# A nanobody against a tRNA wyosine methyltransferase

The starting design, a nanobody, meets its target mainly through the CDR1 and CDR3 loops. The target is tRNA(Phe) 7-((3-amino-3-carboxypropyl)-4-demethylwyosine(37)-N(4))-methyltransferase, or possibly one domain of it.

Target: MEFSQYKANAMGKLEAAKSKGLVDEGVIEVLNAFNSHPDIFTTSSCAGRLQLIVLPDIGRKDSVELRKTWHRPVEFEEVKDALDNLDIPSNSIVILQGQSPIFHIACRTMELAQKFRGIVHSQGWKYSSLLTGNEDKWVVEILSANRIDNLLYREGVIDSPDDERLKFIIEESNKILVKAQARLEALEYIPSGL

Starting binder: QVQLQESGGGLVQAGGSLRLSCAASERPYGSDFMGWFRQGPGKEREFAAAINLDDGGTYYADSVKGRFTISRDNDKNTVYLQMNSLKPDDTAVYYCAASSLLSYGGELDEDTVQYWGQGTQVTVSS

Co-folded model of the target and the binder:
Amino acid sequence: MEFSQYKANAMGKLEAAKSKGLVDEGVIEVLNAFNSHPDIFTTSSCAGRLQLIVLPDIGRKDSVELRKTWHRPVEFEEVKDALDNLDIPSNSIVILQGQSPIFHIACRTMELAQKFRGIVHSQGWKYSSLLTGNEDKWVVEILSANRIDNLLYREGVIDSPDDERLKFIIEESNKILVKAQARLEALEYIPSGL
Amino acid sequence: QVQLQESGGGLVQAGGSLRLSCAASERPYGSDFMGWFRQGPGKEREFAAAINLDDGGTYYADSVKGRFTISRDNDKNTVYLQMNSLKPDDTAVYYCAASSLLSYGGELDEDTVQYWGQGTQVTVSS
């Protein structure tokens, strides 16, 4: 399949996803800018997330990792409610993780993909990489190194942080997403310099 | 290291049913979605079904919609594919996959899959 056909298919899927509210609104302008370049198209994106992660004790074979995920900054009460409603096994480690946006971009050529990756890397998206490629298209992942992992407590062993401390942790974790939002505008100008 | 292991493949008559399982050694780090691809003889690998591990939302390729049902058991890090009304065209190696995102079409994108299983053969006789 030729690149132009891959792009046409992807744009149809993107428009359908937008009409269903399945695209994070905070990234739409970046997607429009990327897709304006004839030799580039986007296939997926996420505006970032906060995640509660419950890691079970190593010795419990039938226990599984539990997660609660938000694709936006969160309020203290939301995190508190999630903690109260999770059935957290004894001795589990509870983590609050903040993670920056992700984009997946297809480029027509390896040279373009490498140039694109180099530019986004220089603008602070340090974990961006070339994922795969063939003669039809080359896929770049845009990802920053900005991540925060907060070990909150160990269930039944070490108490959870008090409300003041938890509010602080949530506020600092939310800043990962807010800081990433401030960086999104710069991405919009990358296609014009390719 | 996350490892995905498929089981439940085999030989079945057209019109029959099979249930595939994919056991993950642990919930895949950074993955919100698990699902299935399939590769028929002489064909490219194609998306079949996916499930969101957090909210249980399900996604299907048009070719299997209504016949296949994906489900999960988070207590065992296991995803299931119930395949009903099987056709000879469903003959393929079925691969379990895990990914952080869906493509905008609501499918897993082969190019961004983080973890793959080794595959299990399903053969549908006419």
């Amino acid at each position: 399949m030729e690149f132009s056909q891959y792009k046409a298919n992807a744009m149809g899927k993107l428009e359908a996803a937008k009409s269903k509210g399945l695209v994070d609104e905070g990234v739409i302008e970046v997607l429009n800018a990327f897709n304006s370049h004839p030799d580039i198209f986007t296939t997926s994106s996420c505006a970032g997330r906060l995640q509660l992660i419950v890691l079970p004790d190593i010795g419990r074979k039938d226990s599984v990792e539990l997660r609660k995920t938000w694709h936006r900054p969160v309020e203290f009460e939301e995190v508190k409610d999630a903690l109260d409603n999770l059935d957290i096994p004894s001795n589990s480690i509870v983590i609050l993780q903040g993670q920056s946006p992700i984009f997946h971009i297809a480029c027509r050529t390896m040279e373009l993909a490498q140039k694109f990756r180099g530019i986004v890397h220089s603008q602070g998206w340090k974990y961006s990489s070339l994922l795969t490629g063939n003669e039809d298209k080359w896929v770049v992942e845009i990802l920053s190194a900005n991540r925060i992992d907060n070990l909150l407590y160990r269930e039944g062993v070490i108490d959870s942080p008090d409300d003041e401390r938890l509010k602080f942790i949530i506020e600092e974790s939310n800043k990962i997403l807010v800081k990433a939002q401030a960086r999104l505008e710069a991405l919009e100008y990358i296609p014009s310099g390719l | 290291q996350v490892q995905l292991q498929e089981s439940g493949g085999g030989l079945v008559q057209a019109g029959g049913s099979l249930r595939l399982s994919c056991a993950a050694s642990e919930r895949p780090y950074g993955s919100d979605f698990m699902g299935w691809f399939r590769q028929g003889p002489g064909k490219e690998r194609e998306f079949a079904a996916a499930i969101n591990l957090d909210d249980g939302g399900t996604y299907y390729a048009d070719s299997v919609k209504g016949r296949f049902t994906i489900s999960r058991d988070n207590d065992k890090n296991t995803v299931y594919l119930q395949m009903n009304s099987l056709k000879p065209d469903d003959t393929a190696v079925y691969y379990c996959a895990a990914s952080s995102l869906l493509s905008y079409g609501g499918e897993l994108d082969e190019d961004t899959v983080q973890y793959w299983g080794q595959g299990t053969q399903v053969t549908v006789s006419s």

Numbering is sequential along each chain, with no antibody scheme. In CDR3, binder Tyr104 lies between a target helix bearing Lys13 and Leu14 and a strand running through Thr42 to Ser45. In CDR1, binder Asp32 pairs with target Arg49.

All structures and outcomes here are computed, and none is measured. Each design mutates the best binder so far, called the reference.

## CDR3 and its neighbours

Q: How does p.Leu101Thr/p.Tyr104His/p.Asp111Glu compare with the reference?

A: Predicted affinity falls far short, and no reliable pose emerges. In the reference, binder Leu101 rests against target Cys46 and Ile102, Tyr104 hydrogen-bonds to target Ser45, and Asp111 pairs with target Lys137. Any of these could be disturbed.

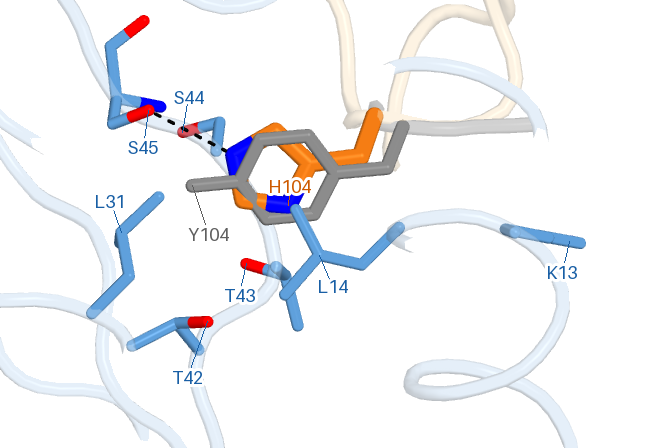
Close-up of p.Tyr104His near target Leu14 and Ser45, with the old side chain gray, the new one orange and target residues blue. Dashes in these pictures mark polar contacts in a single prediction; the text follows the consensus of the predictions, so the two can differ.

Q: Does p.Tyr104Thr make the binder less effective?

A: Yes, predicted binding drops steeply, leaving no trustworthy pose. The binder's tyrosine touches target Lys13, Leu14 and Val23, and threonine is probably too short to fill that space.

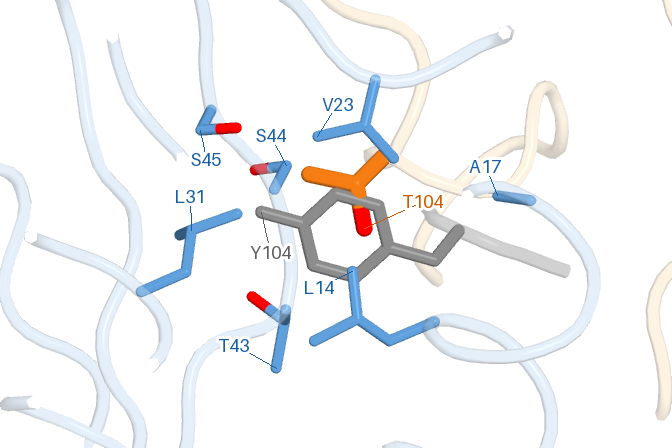
Close-up of p.Tyr104Thr near target Leu14 and Val23.

Q: Does p.Ser99Ala/p.Gly106Tyr/p.Gln114Asn bring stronger binding?

A: No, predicted binding is much weaker and the placement uncertain. None of the original residues holds a steady target contact, so contacts do not explain this. Losing glycine's flexibility might distort CDR3.

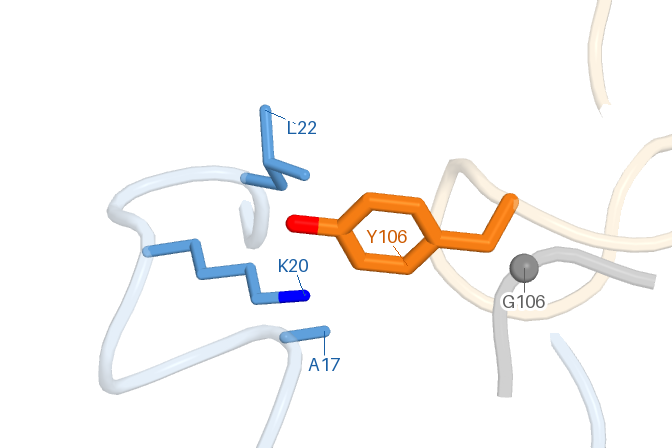
Close-up of p.Gly106Tyr near target Ala17, Lys20 and Leu22.

Q: Is p.Gly105Asp/p.Asp109Glu/p.Asp111Glu a good or bad idea for binding?

A: Bad, by prediction: binding drops sharply, with no dependable pose. In the reference, binder Gly105 and Asp109 only graze target Lys13 and Thr43, respectively, while Asp111 forms its salt bridge. Longer acids or a stiffer loop may fit poorly.

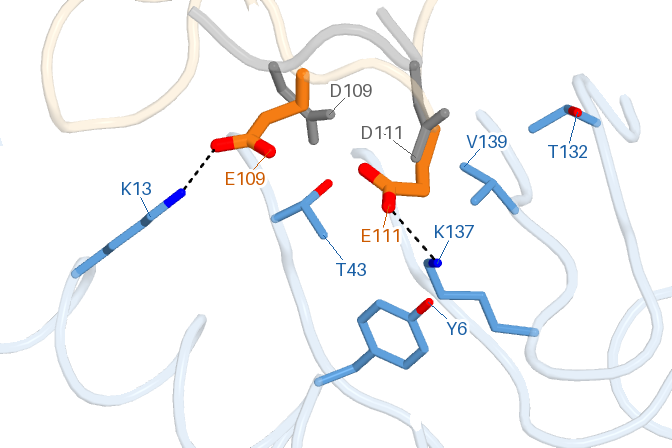
Close-up of p.Asp109Glu/p.Asp111Glu near target Thr43 and Lys137.

## Across the binding loops

Q: Is p.Tyr29Lys/p.Ser103Phe predicted to strengthen or weaken binding?

A: To weaken it greatly, and the model cannot place the binder reliably. Binder Tyr29 hydrogen-bonds to target Gln97 and Arg147, and that arginine could repel lysine. Phenylalanine could also crowd target Thr43 and Ser44, which binder Ser103 only brushes.

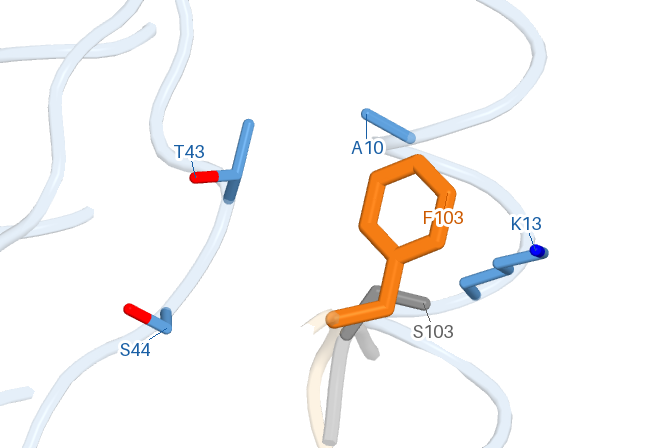
Close-up of p.Ser103Phe near target Lys13, Thr43 and Ser44.

Q: Where does p.Tyr29Gly/p.Asp54Tyr/p.Tyr104Ile stand against the reference?

A: Far below it in predicted affinity, without a credible pose. The binder gives up both contacting tyrosine rings and the CDR2 aspartate that hydrogen-bonds to target Thr69, so no single cause can be assigned.

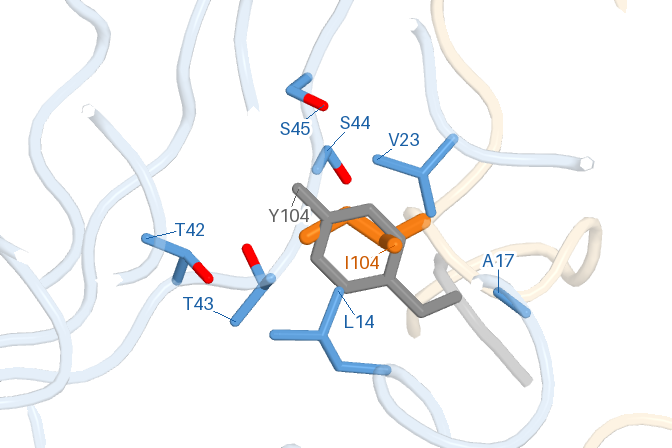
Close-up of p.Tyr104Ile near target Leu14, Val23 and Ser45.

Q: Does p.Pro28Phe/p.Tyr104Phe make binding less effective?

A: No, it is predicted to be more effective, and this becomes the reference. Binder Phe104 loses tyrosine's hydrogen bonds to target Ser44 and Ser45, but keeps the backbone bond to Thr43 and also reaches Ala17 and Leu31, nonpolar neighbours that suit a plain ring.

Like the proline before it, binder Phe28 makes only glancing contact. However, binder Arg27 moves from the like-charged target Arg67 toward Leu55, Pro56 and Ile58. Either mutation could account for the gain.

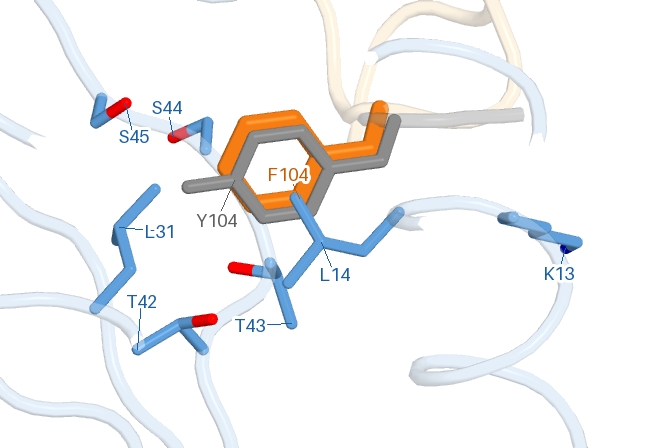
Close-up of p.Tyr104Phe near target Leu14, Leu31 and Thr43.

Q: Does p.Phe104Thr yield stronger binding?

A: No, predicted binding is far weaker, with no settled pose. Threonine again seems unable to replace a ring spanning target Leu14, Val23 and Leu31.

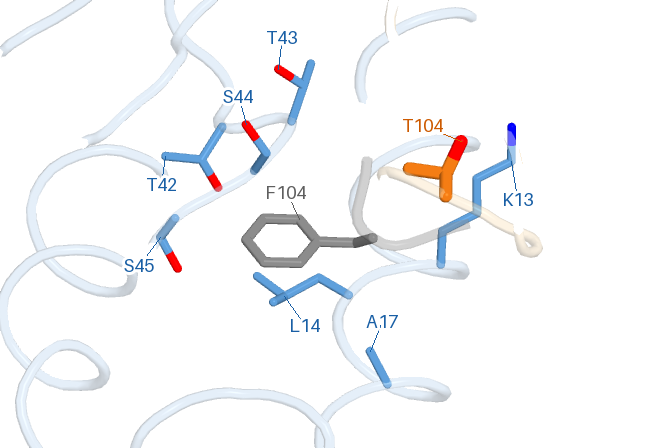
Close-up of p.Phe104Thr, laid onto the earlier design's pose, near target Leu14 and Thr43.

## CDR1 and the target's arginines

Q: Good or bad for binding: p.Arg27Tyr/p.Asp32Leu/p.Gly105Ser?

A: Bad, as predicted affinity drops. Binder Tyr27 lacks arginine's hydrogen bonds to the backbone of target Leu55 and Pro56. Binder Leu32 touches target Arg49 but cannot reproduce the reference's salt bridges to Arg49 and Arg67. Closer contact between binder Ser105 and target Lys13 apparently does not compensate.

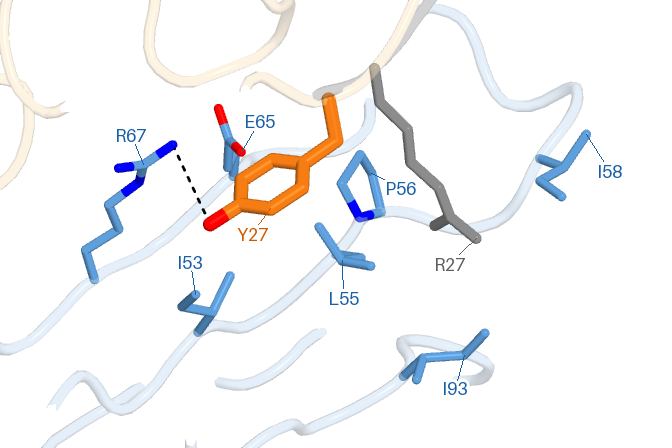
Close-up of p.Arg27Tyr near target Leu55, Pro56 and Glu65.

Q: Is p.Arg27Val/p.Asp32Glu/p.Thr112Arg expected to strengthen or weaken binding?

A: To weaken it. Binder Val27 loses the same backbone bonds, and Glu32 pairs with target Arg49 but not Arg67. Binder Arg112 trades threonine's contacts with target His104 and Leu131 for a salt bridge to Glu141, while binder Asp111 loses target Lys137. A new charge pair does not ensure a net gain.

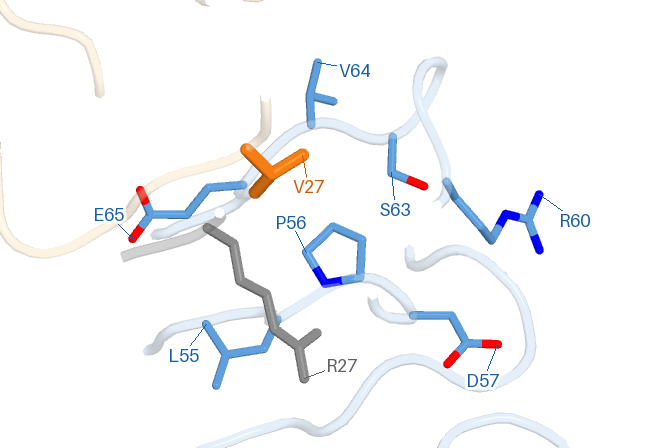
Close-up of p.Arg27Val near target Pro56 and Glu65.

Q: How does p.Tyr29Gly/p.Asp32Glu/p.Gly105Pro compare?

A: It falls far short in predicted affinity, and its pose is unresolved. Glycine removes a ring that now lies against target Ile53, Leu55 and Ile95. Glutamate may misalign the arginine pairing, and proline may constrain CDR3.

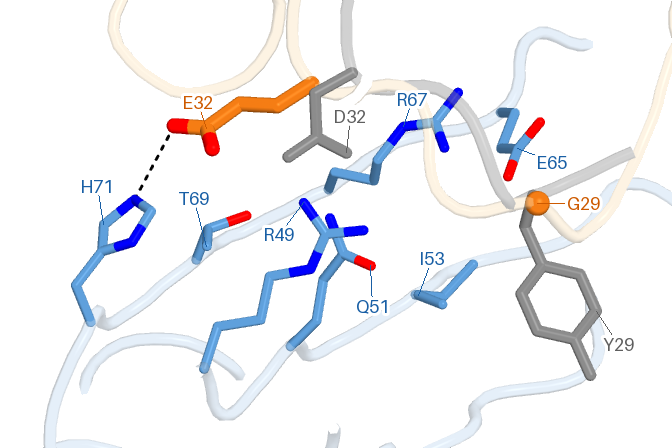
Close-up of p.Tyr29Gly/p.Asp32Glu near target Arg49, Ile53 and Arg67.

## Beside the target's Lys13 helix

Q: Does p.Phe104His leave the binder less effective?

A: No, it is predicted to be about equally effective, and the reference keeps phenylalanine. Histidine loses target Lys13, Ala17 and Val23, but retains Leu14 and Leu31 and hydrogen-bonds to Ser45. Polar bonding may offset the smaller ring. The first design's drop therefore probably involves its other mutations or its different background.

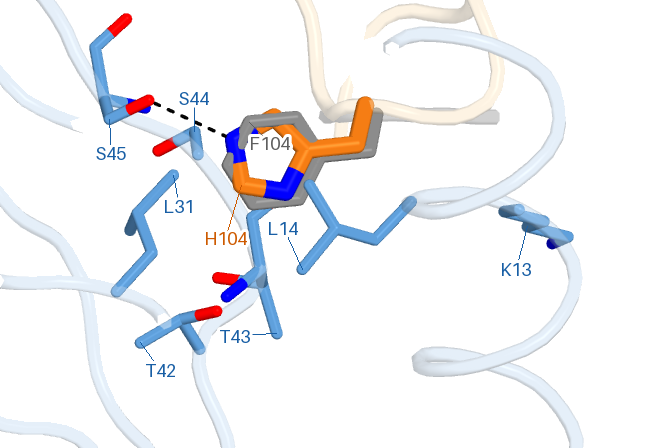
Close-up of p.Phe104His near target Leu14, Thr43 and Ser45.

Q: Does p.Ser103Asp bring about stronger binding?

A: Yes, stronger binding is predicted, and the mutation carries forward. Where serine only skims target Thr43 and Ser44, aspartate forms a salt bridge with target Lys13. That likely explains the gain, even though binder Phe104 loses touch with target Ala17.

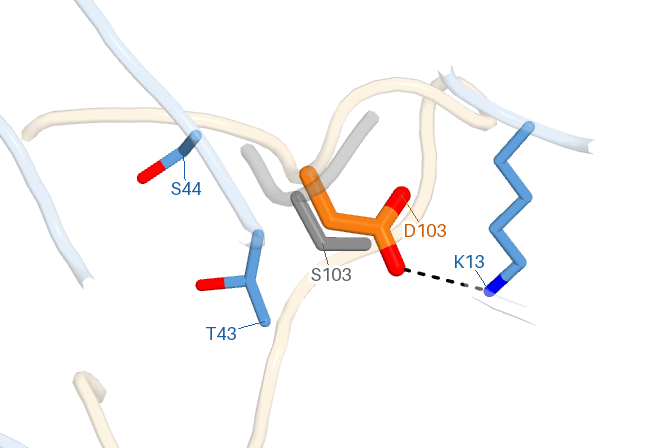
Close-up of p.Ser103Asp near target Lys13, Thr43 and Ser44.

## Around the target's Arg49 and Arg67 strands

Q: Is p.Tyr29Phe/p.Asp54Ser/p.Ser100Val good or bad for binding?

A: Good: predicted affinity rises, and all three mutations join the reference. Binder Phe29 keeps target Leu55, exchanges Ile53 for Ile95 and adds a backbone hydrogen bond to Glu65. Binder Ser54 stays against target Arg67 and now bonds to the backbone of Thr69. Binder Val100, like serine, touches the target only lightly. Their contributions cannot be separated.

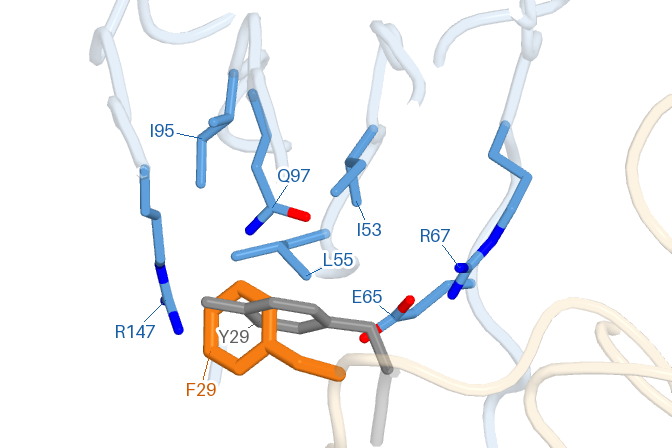
Close-up of p.Tyr29Phe near target Leu55, Glu65 and Ile95.

Q: Is p.Asp32Gly predicted to strengthen or weaken binding?

A: To weaken it. Glycine forfeits the salt bridges to target Arg49 and Arg67 and a hydrogen bond to Gln51, and binder Ser54 loses its bond to target Thr69. This lone mutation suggests that the acid helps hold the region together.

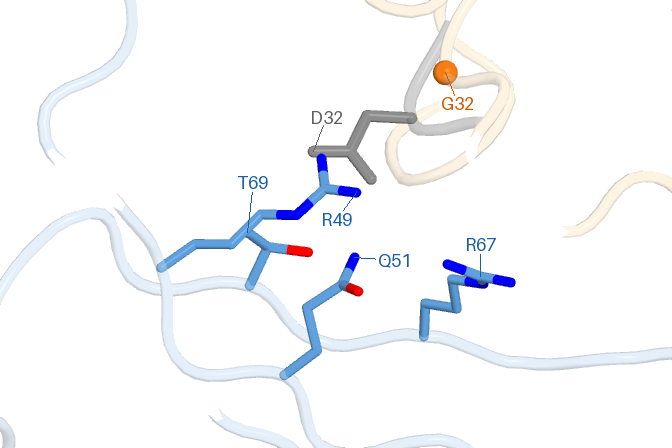
Close-up of p.Asp32Gly near target Arg49, Gln51 and Arg67.

Q: How does p.Asp32Glu/p.Met34Val/p.Phe104Thr measure up?

A: Predicted affinity is far below the reference's. Binder Glu32 keeps target Arg49 but trades Arg67 and Gln51 for Thr69, and binder Val34 loses methionine's contact with target Val64. Binder Thr104 retains only target Leu14 and the Thr43 backbone bond. Earlier threonine results make it a likely contributor.

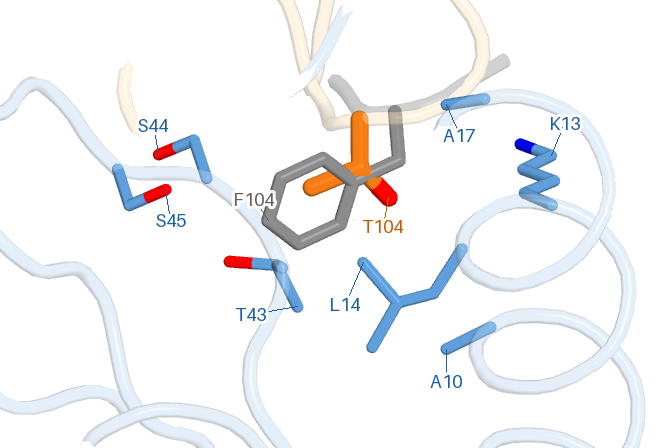
Close-up of p.Phe104Thr near target Leu14 and Thr43.

## The whole interface

The best design is p.Pro28Phe/p.Tyr29Phe/p.Asp54Ser/p.Ser100Val/p.Ser103Asp/p.Tyr104Phe. It is predicted to bind far better than the start, with a confidently modelled interface.

Final binder: QVQLQESGGGLVQAGGSLRLSCAASERFFGSDFMGWFRQGPGKEREFAAAINLSDGGTYYADSVKGRFTISRDNDKNTVYLQMNSLKPDDTAVYYCAASVLLDFGGELDEDTVQYWGQGTQVTVSS

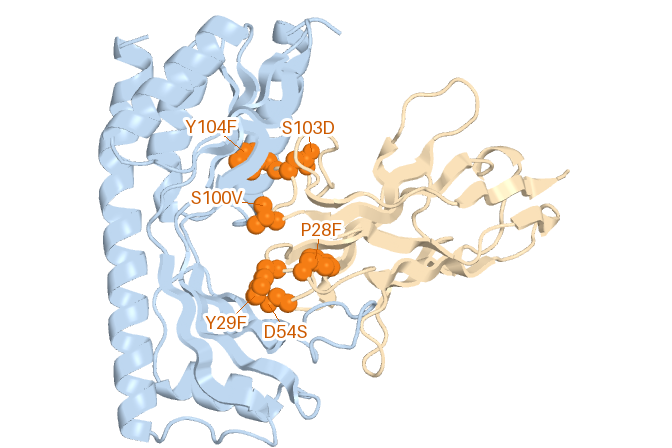
The final complex, with the target pale blue, the binder pale orange and side chains that differ from the start as orange spheres.

The predictions favor an aromatic ring at binder position 104, either phenylalanine or histidine, between the target's helix and strand. They also favor two binder aspartates: Asp103 facing target Lys13, and Asp32 facing target Arg49 and Arg67.

With less certainty, since these are never changed alone, they favor binder Arg27 bonding to the target backbone, Phe29 and Leu101 against nonpolar residues, Ser54 beside target Thr69, Asp111 paired with target Lys137, and Thr112 against target His104 and Leu131.

They disfavor threonine at binder position 104 and glycine at 32. Designs that lengthen Asp32 or Asp111, remove the ring at 29, or replace Gly105 or Gly106 also fare worse, though always alongside other mutations.